Scientist: The target is the protein component of ribonuclease P from Synergistales, possibly a single domain of it. The site spans a helix, the strands beside it and nearby loops.

The target sequence is: MPDYGVTLKKRWQFDLIFRTGLRVQGELVRLLFLRHGEDLLVGYAVGKRQGKAHVRNRGRRVLREAFRRLLPWVTPGVSLVFSLKDRALNASAVDVYHDMARLMERKGLLAENWEGPDWSSPAPPTLPRAAWENAHGRP

The starting minibinder, 69 residues long, is: MLDVAMKALDKAEKKRKREGLSVDELGLEEIRFALEELKRRGLDTEENKQEVGGIIWRIMVRIEREEAQ

Predicted structure:
């Protein structure tokens, strides 16, 4: 699976988000986010106590796939950490997606033109400023 | 949490002075003023914590950008 978005890497980034971020919980997903006005970064966390490596890797993959469908709509200037509640470790990507979307809607993290969750539609391509159209030769 | 932000700002300012760089180039004085205003208000709400976190994040980004030059 391709990796979407820029991933949180630095210890200070995680520490700051965990110390100062806003927490919101859904039925399946926990979201922790920090508005900072810089580049969007995202992380996926499944704790060691939640299972062995293959369980944790699956959980992060499910979160990543769900978030991939939301990424084009996410407001700039924020960093996000998603995690799964224990009851959600076996949840489907579509259920995680809907719960994730609800959390982000509630906190105003999606663009004004967001029309609600739609798992059936392909995610739109990432749209850097005109780079896609320039690459295809549109004068 | 404001104390942590003030210490990070102090560290950045001291580093720039030791290297002969302007502290104003990174906007650190404006950030310090904002942090002191938040401290004077004495608010420990989740909104204030996130605002402080966002300020610290910007400080760290600016420090890292300078170190990469």
């Amino acid at each position: 699976m391709p990796d979407y978005g820029v991933t949180l890497k630095k210890r200070w980034q995680f520490d700051l988000i965990f110390r100062t971020g806003l927490r919101v919980q859904g039925e399946l997903v926990r979201l922790l986010f920090l508005r900072h006005g810089e580049d969007l970064l995202v992380g996926y966390a499944v704790g060691k106590r939640q299972g062995k490596a293959h369980v944790r890797n699956r959980g992060r993959r499910v979160l990543r796939e769900a978030f991939r469908r939301l990424l084009p709509w996410v407001t700039p200037g924020v960093s996000l950490v998603f995690s799964l509640k224990d009851r959600a470790l076996n949840a489907s990507a579509v259920d995680v997606y809907h719960d994730m979307a609800r959390l982000m809607e509630r906190k105003g993290l999606l663009a004004e033109n967001w029309e609600g969750p739609d798992w059936s539609s392909p995610a739109p391509p990432t749209l850097p400023r005109a780079a896609w159209e320039n690459a295809h030769g549109r004068p | 949490m404001l104390d942590v932000a003030m210490k990070a700002l102090d560290k950045a300012e001291k580093k720039r002075k030791r290297e002969g760089l302007s502290v104003d180039e990174l906007g650190l004085e404006e950030i310090r003023f904002a942090l002191e205003e938040l401290k004077r208000r004495g608010l420990d709400t989740e909104e204030n914590k996130q605002e402080v976190g966002g300020i610290i994040w910007r400080i760290m980004v600016r420090i890292e950008r300078e170190e990469a030059q």

Colleague: Every structure here is a computed model, and every binding outcome is a prediction rather than a measurement. Each candidate is built on the best design so far, the baseline, and compared with it.

Scientist: Binder Trp57, in helix 3, lies against target Trp12, Gln13, Leu16, Ile17, His36, Glu38, Leu41 and Ser79. What is the expected affinity change for Trp57Ile?

Colleague: A large decrease, and the candidate has no reliable bound pose. Isoleucine is hydrophobic too, but probably too small to replace an indole ring that reaches both the target's helix and its strands.

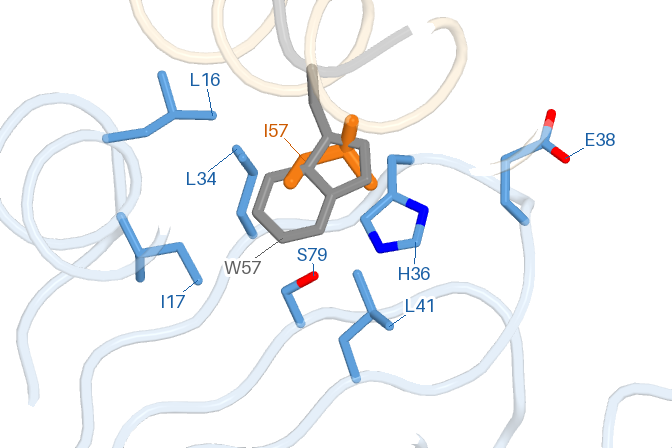
Binder Trp57Ile, with the old side chain in gray, the new in orange, and target Leu16, Ile17, Leu34, His36, Glu38, Leu41 and Ser79 in blue. Here and below, any dashes link polar atoms that lie close in one sampled model; some don't hold up in repeat predictions, and the text doesn't count them.

Scientist: Binder Ile31, in helix 2, has no consistent target contact, while Gly54, in helix 3, grazes target Leu34, Arg35 and His36. Is Ile31Thr+Gly54Ala predicted to be a help, a hindrance, or neither?

Colleague: A help, and the pair joins the baseline. Ala54 rests against target His36, while Thr31 has no regular partner. The added methyl may fill a small gap, and alanine favors a helix, but this candidate cannot tell us which substitution is responsible.

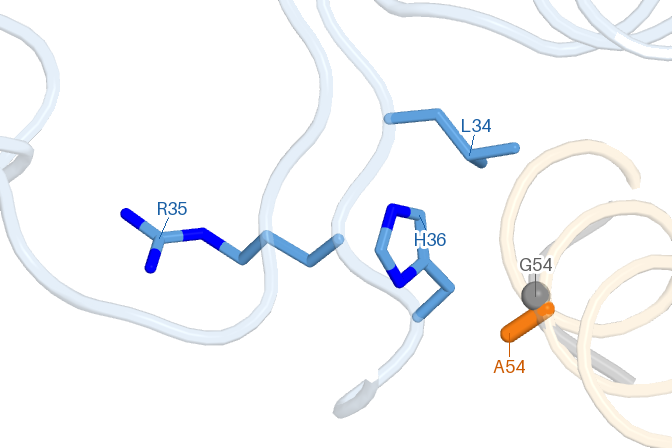
Binder Gly54Ala beside target Leu34, Arg35 and His36.

Scientist: Binder Gly53, also in helix 3, only brushes target Leu16, Thr20 and Leu34. Does Gly53Val raise, lower or preserve predicted binding?

Colleague: It lowers it, so glycine stays. Val53 presses against those same residues, while binder Met1 loses its contact with target Arg19. A branched side chain may hold the helix away from the surface, so more contact at one position need not mean a better fit.

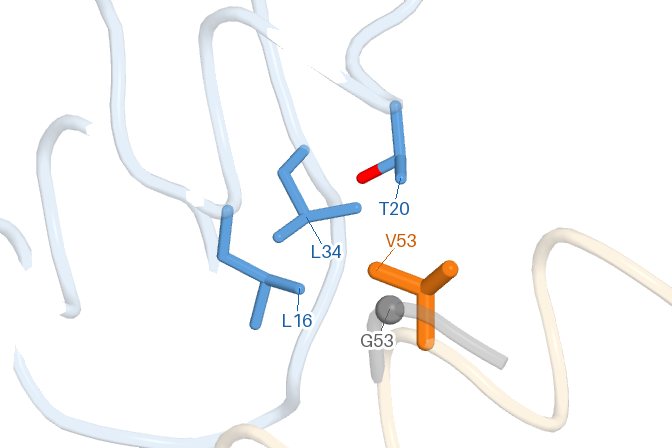
Binder Gly53Val with target Leu16, Thr20 and Leu34.

Scientist: Binder Ser22 sits in a loop, without any lasting target contact. Does Ser22Thr sacrifice modelled binding strength?

Colleague: No, predicted strength is roughly preserved, and the baseline keeps serine. Threonine does not engage the target either, so exchanging these small hydroxyl side chains probably goes unnoticed at the interface.

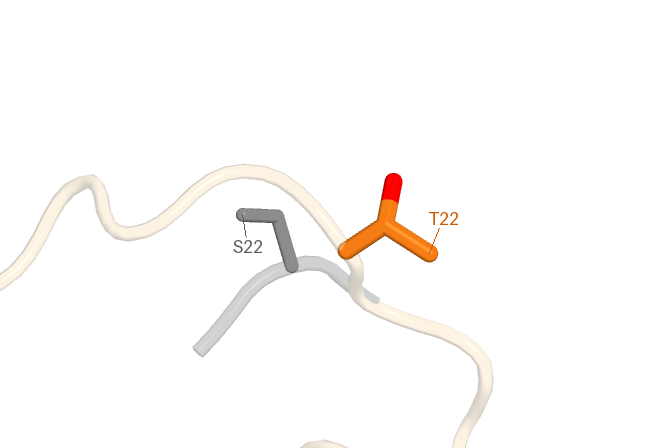
Binder Ser22Thr, with no target residue near enough to draw.

Scientist: In binder helix 3, Glu46 leans on target Leu22, and binder Glu47 has no consistent contact. Would you categorise Glu46Pro+Glu47Ala as affinity-enhancing, affinity-reducing or affinity-neutral in the predictions?

Colleague: Affinity-neutral, as computed, and neither is kept. Neither new residue holds on to the target, which suggests that this contact with Leu22 is dispensable. Proline is probably tolerated because it falls near the start of the helix.

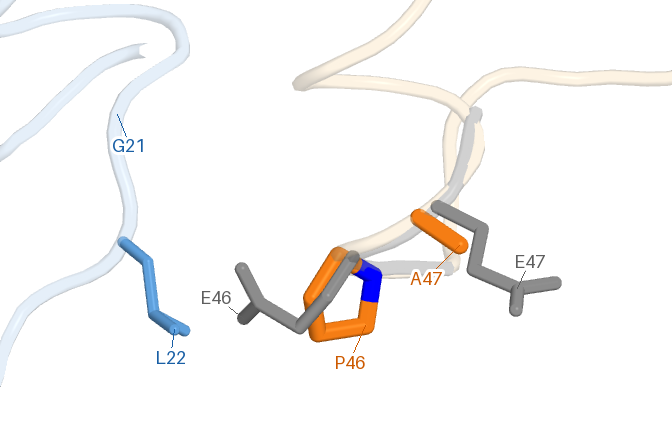
Binder Glu46Pro+Glu47Ala near target Gly21 and Leu22.

Scientist: Further along helix 3, binder Met60 meets target Trp12, and binder Val61 meets target Glu38. Is Met60Gln+Val61Leu expected to make a weaker binder?

Colleague: Yes, weaker in the prediction, so the baseline stands. Both new residues keep those partners, but binder Trp57 loses contact with target Glu38. Polar glutamine may suit the target's indole less than methionine does, or leucine may crowd its neighbors; the effects are not separated.

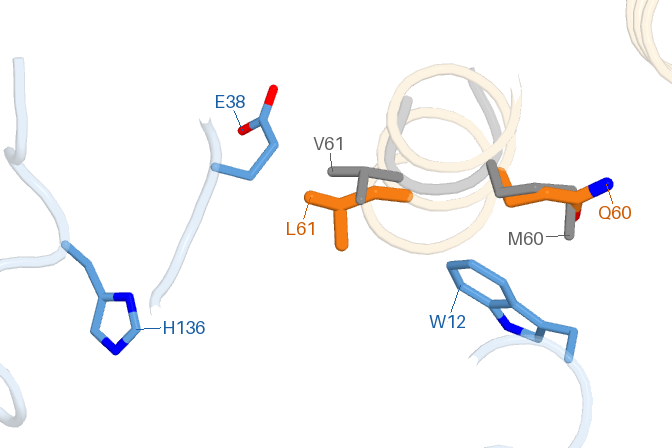
Binder Met60Gln+Val61Leu with target Trp12, Glu38 and His136.

Scientist: Binder Arg58, in helix 3, hydrogen-bonds to the backbone of target His36 and lies against target Glu38. How is affinity expected to change with Arg58Met?

Colleague: It is expected to decrease, and arginine stays. Methionine still reaches Glu38, but the hydrogen bond disappears, as does binder Val61's contact with Glu38. Arginine probably suits this spot because it offers both a hydrogen-bond donor and a positive charge near an acidic residue.

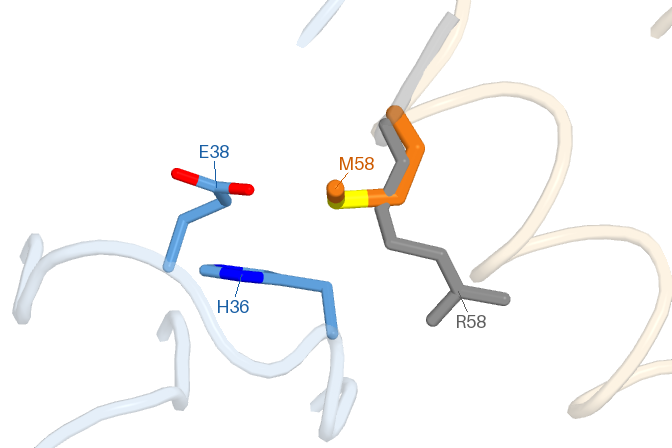
Binder Arg58Met beside target His36 and Glu38.

Scientist: Back to binder Gly53 and its light touch on target Leu16, Thr20 and Leu34. Is Gly53Phe a help, a hindrance, or neither for modelled binding?

Colleague: A major hindrance, and it is dropped. The ring lies against target Thr20 and Leu34, and binder Gln50 gains a hydrogen bond to the backbone of Thr20. As with valine, I infer that added bulk disturbs the seating of the helix despite the new contacts.

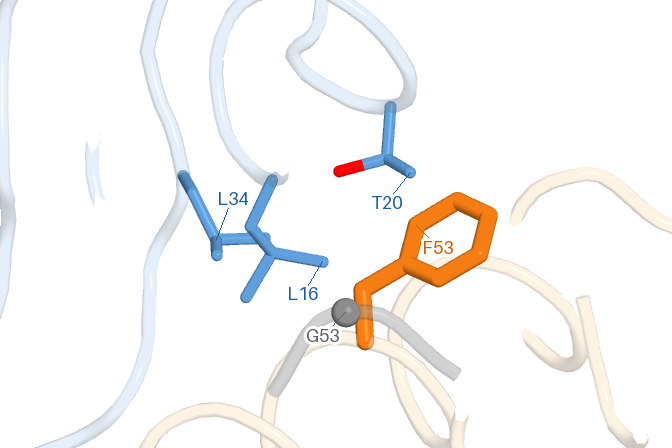
Binder Gly53Phe with target Leu16, Thr20 and Leu34.

Scientist: Binder Arg65, late in helix 3, just grazes target Glu38. Changing it together with that same glycine, does Gly53Phe+Arg65Trp raise, lower or preserve predicted binding?

Colleague: It lowers it sharply, leaving the baseline as it is. No dependable pose emerges, so there are no new contacts to read. Gly53Phe alone is already very unfavorable; Arg65Trp does not rescue it, and its own effect is unknown.

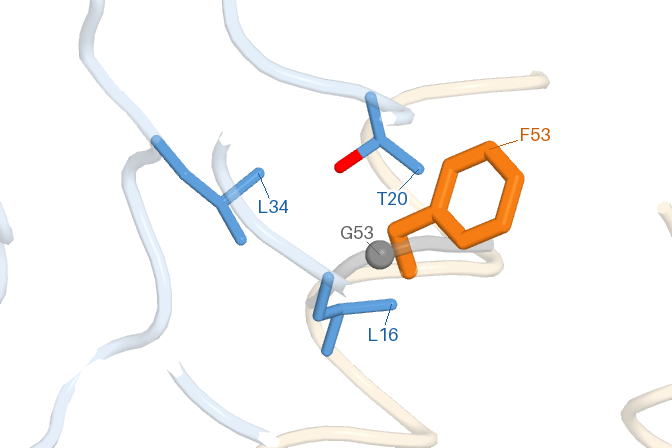
The Gly53Phe substitution of this binder candidate, with target Leu16, Thr20 and Leu34.

Scientist: Binder Trp57 still spans the patch from target Trp12 and Leu16 across to Leu41 and Ser79. Does Trp57Ser sacrifice computed binding strength?

Colleague: Yes, a great deal, so tryptophan stays. This candidate cannot be placed on the target with confidence. Both a small polar residue and a medium hydrophobic one fare badly here, which points to a need for the ring's broad surface.

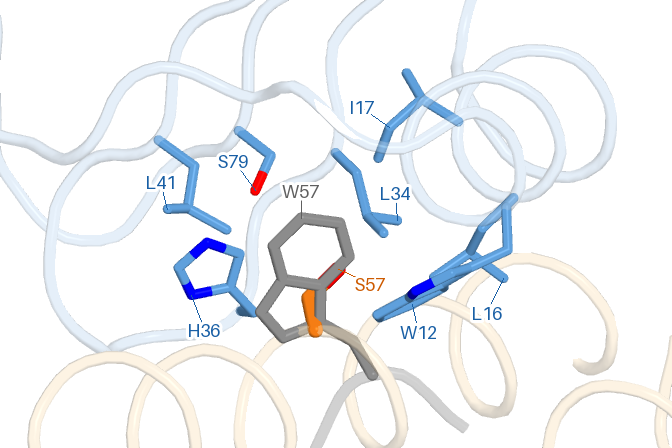
Binder Trp57Ser with target Trp12, Leu16, Ile17, Leu34, His36, Leu41 and Ser79.

Scientist: Binder Glu30, in helix 2, has no regular contact with the target. How do the predictions categorise Glu30Phe: affinity-enhancing, affinity-reducing or affinity-neutral?

Colleague: As strongly affinity-enhancing, and it joins Ile31Thr+Gly54Ala in the baseline. Phe30 has no consistent target contact itself. However, binder Asp24 now rests against target Arg11 and hydrogen-bonds to the backbones of target Arg11 and Trp12, while binder Met1 leaves target Arg19. Phenylalanine may alter packing within the binder and so reposition helix 2, though the contacts do not establish how.

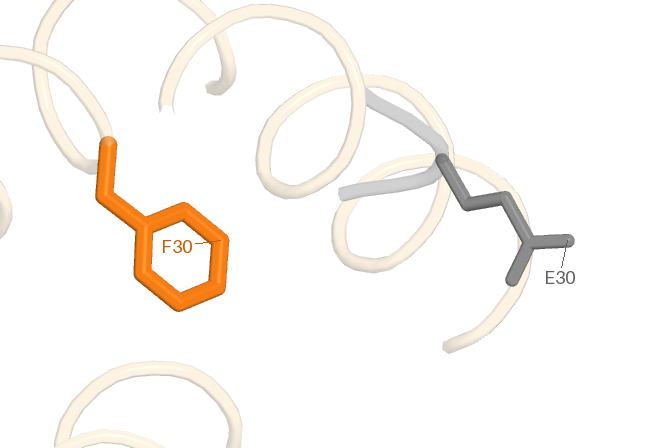
Binder Glu30Phe, with the old binder laid onto the new pose and no target residue near enough to draw.

Scientist: Binder Glu13, in helix 1, also lacks a steady partner on the target. Is Glu13Gln predicted to make a weaker binder?

Colleague: No, modelled binding is essentially unchanged, and glutamate stays. Glutamine finds no partner either, so this charge seems to matter little.

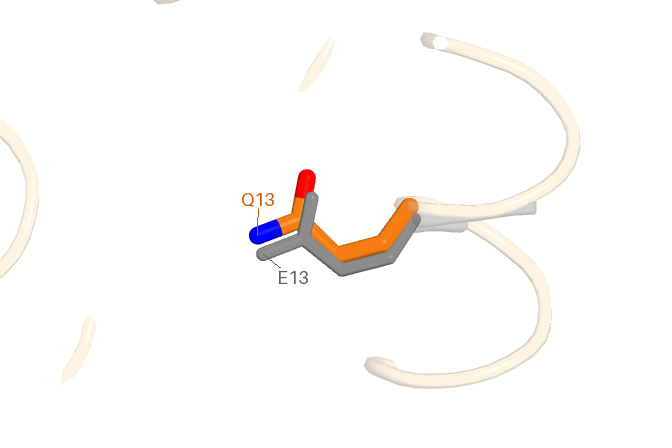
Binder Glu13Gln, with no target residue within drawing range.

Scientist: Binder Lys49, in helix 3, rests on target Thr20. What affinity change is expected for Lys49Ala?

Colleague: None to speak of, so the baseline keeps lysine. Alanine hardly reaches Thr20, suggesting that the long, flexible side chain contributes little through that contact.

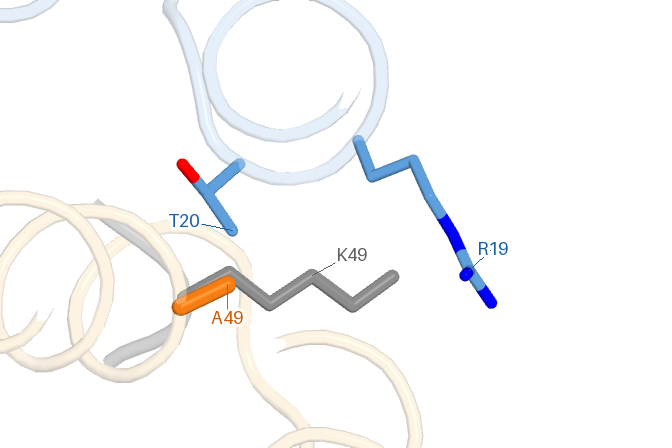
Binder Lys49Ala near target Arg19 and Thr20.

Scientist: Binder Asp24, in helix 2, has those hydrogen bonds to target Arg11 and Trp12, and binder Gly53 still skims target Leu16, Thr20 and Leu34. What is the predicted verdict on Asp24Ile+Gly53His: help, hindrance or neither?

Colleague: A severe hindrance, with no trustworthy pose, and neither is kept. Isoleucine's side chain cannot form those hydrogen bonds, and histidine adds bulk where valine and phenylalanine are unfavorable. Either or both could explain the loss.

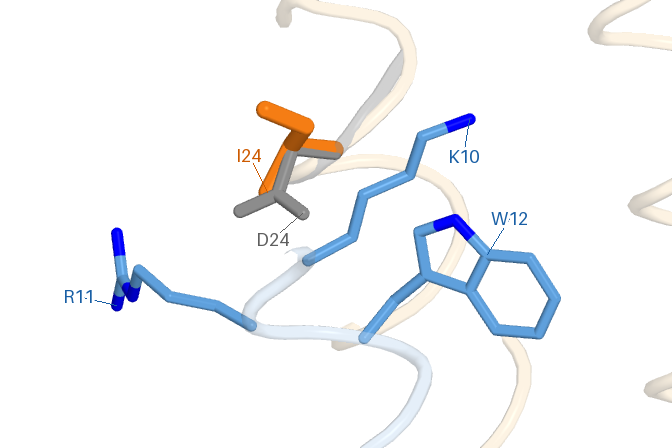
Binder Asp24Ile, with the variant laid onto the earlier design's pose, beside target Lys10, Arg11 and Trp12.

Scientist: Binder Ala54 sits against target His36. Does the reversion Ala54Gly raise, lower or preserve computed binding?

Colleague: It roughly preserves it, and alanine remains in the baseline. Glycine only brushes target Leu34, Arg35 and His36, but binder Gln50 gains contact with Leu34 and hydrogen bonds to the backbones of target Thr20 and Phe33, which may compensate. The earlier gain may therefore owe something to Ile31Thr, although the baseline has since changed.

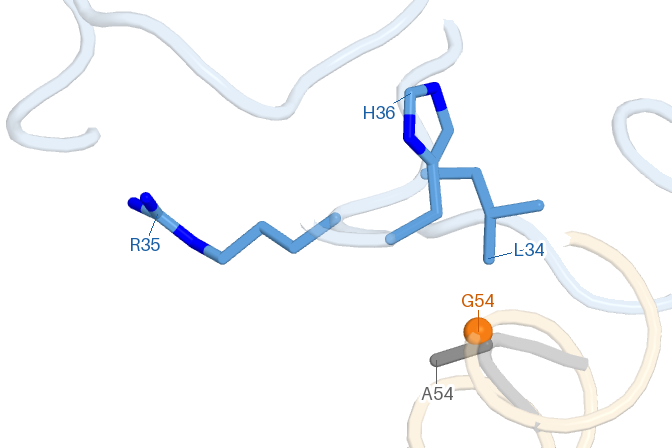
Binder Ala54Gly beside target Leu34, Arg35 and His36.

Scientist: In the baseline's helix 3, Gln50 touches target Leu22, and binder Val61 touches target Glu38. Is Gln50Tyr+Val61Thr expected to sacrifice binding strength?

Colleague: No, predicted strength is about the same, and the pair is not adopted. Tyrosine covers target Gly21, Leu22 and Leu34 and hydrogen-bonds to the backbone of target Arg35, while threonine only grazes target Trp12 and Glu38. A gain may offset a loss, or neither may matter much.

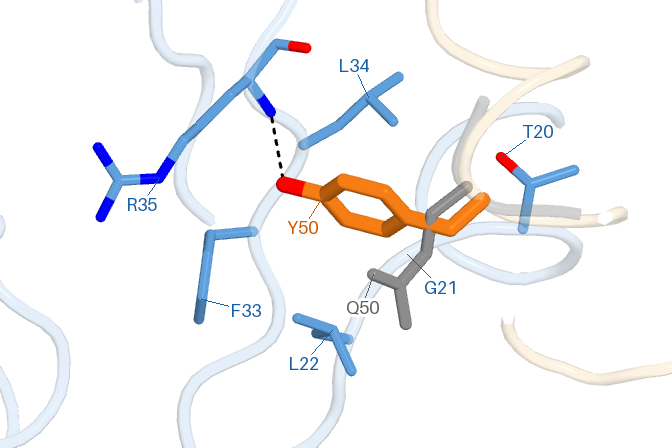
Binder Gln50Tyr with target Thr20, Gly21, Leu22, Phe33, Leu34 and Arg35.

Scientist: Which design comes out best overall?

Colleague: The one carrying Glu30Phe+Ile31Thr+Gly54Ala. It is predicted to bind far better than the starting design, with a confidently modelled interface.

Its sequence is: MLDVAMKALDKAEKKRKREGLSVDELGLEFTRFALEELKRRGLDTEENKQEVGAIIWRIMVRIEREEAQ

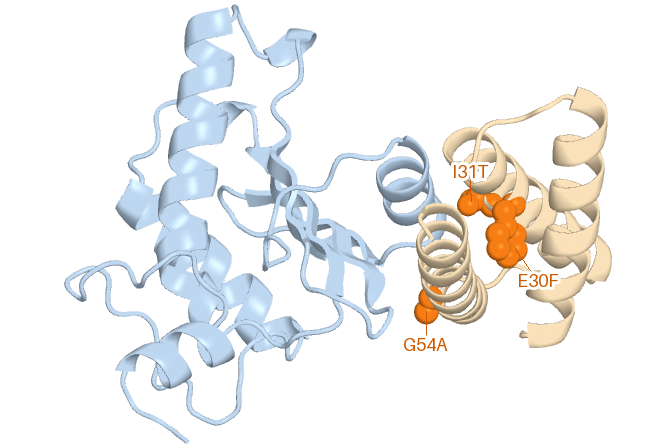
The whole final complex, with the target in pale blue, the binder in pale orange, and side chains that differ from the start as orange spheres.

Scientist: So what does this target want from a binder?

Colleague: The predictions favor a closely seated helix 3, with a large aromatic anchor at binder Trp57, tiny Gly53 facing target Leu16, Thr20 and Leu34, and binder Arg58 donating a hydrogen bond to the backbone of target His36. Binder position 54 accepts alanine or glycine. The best model also keeps hydrophobic Ile56, Met60 and Val61 on the binder, along with acidic Glu64, which forms a salt bridge with target Lys10 and a hydrogen bond to target Trp12, though none of these is tested alone.

Helix 2 supplies another contact surface. Binder Asp24 bonds to the target backbone, binder Leu28 lies against target Arg11, Trp12 and Asp15, and binder Thr31 and Leu35 meet target Arg19. Binder Phe30 is strongly favored, apparently for an indirect effect.

The substitutions tried at binder positions 13, 22, 46, 47 and 49 make little predicted difference. What the predictions disfavor in the binder is shrinking Trp57, adding bulk at Gly53, trading Arg58 for methionine, or making Met60Gln+Val61Leu together.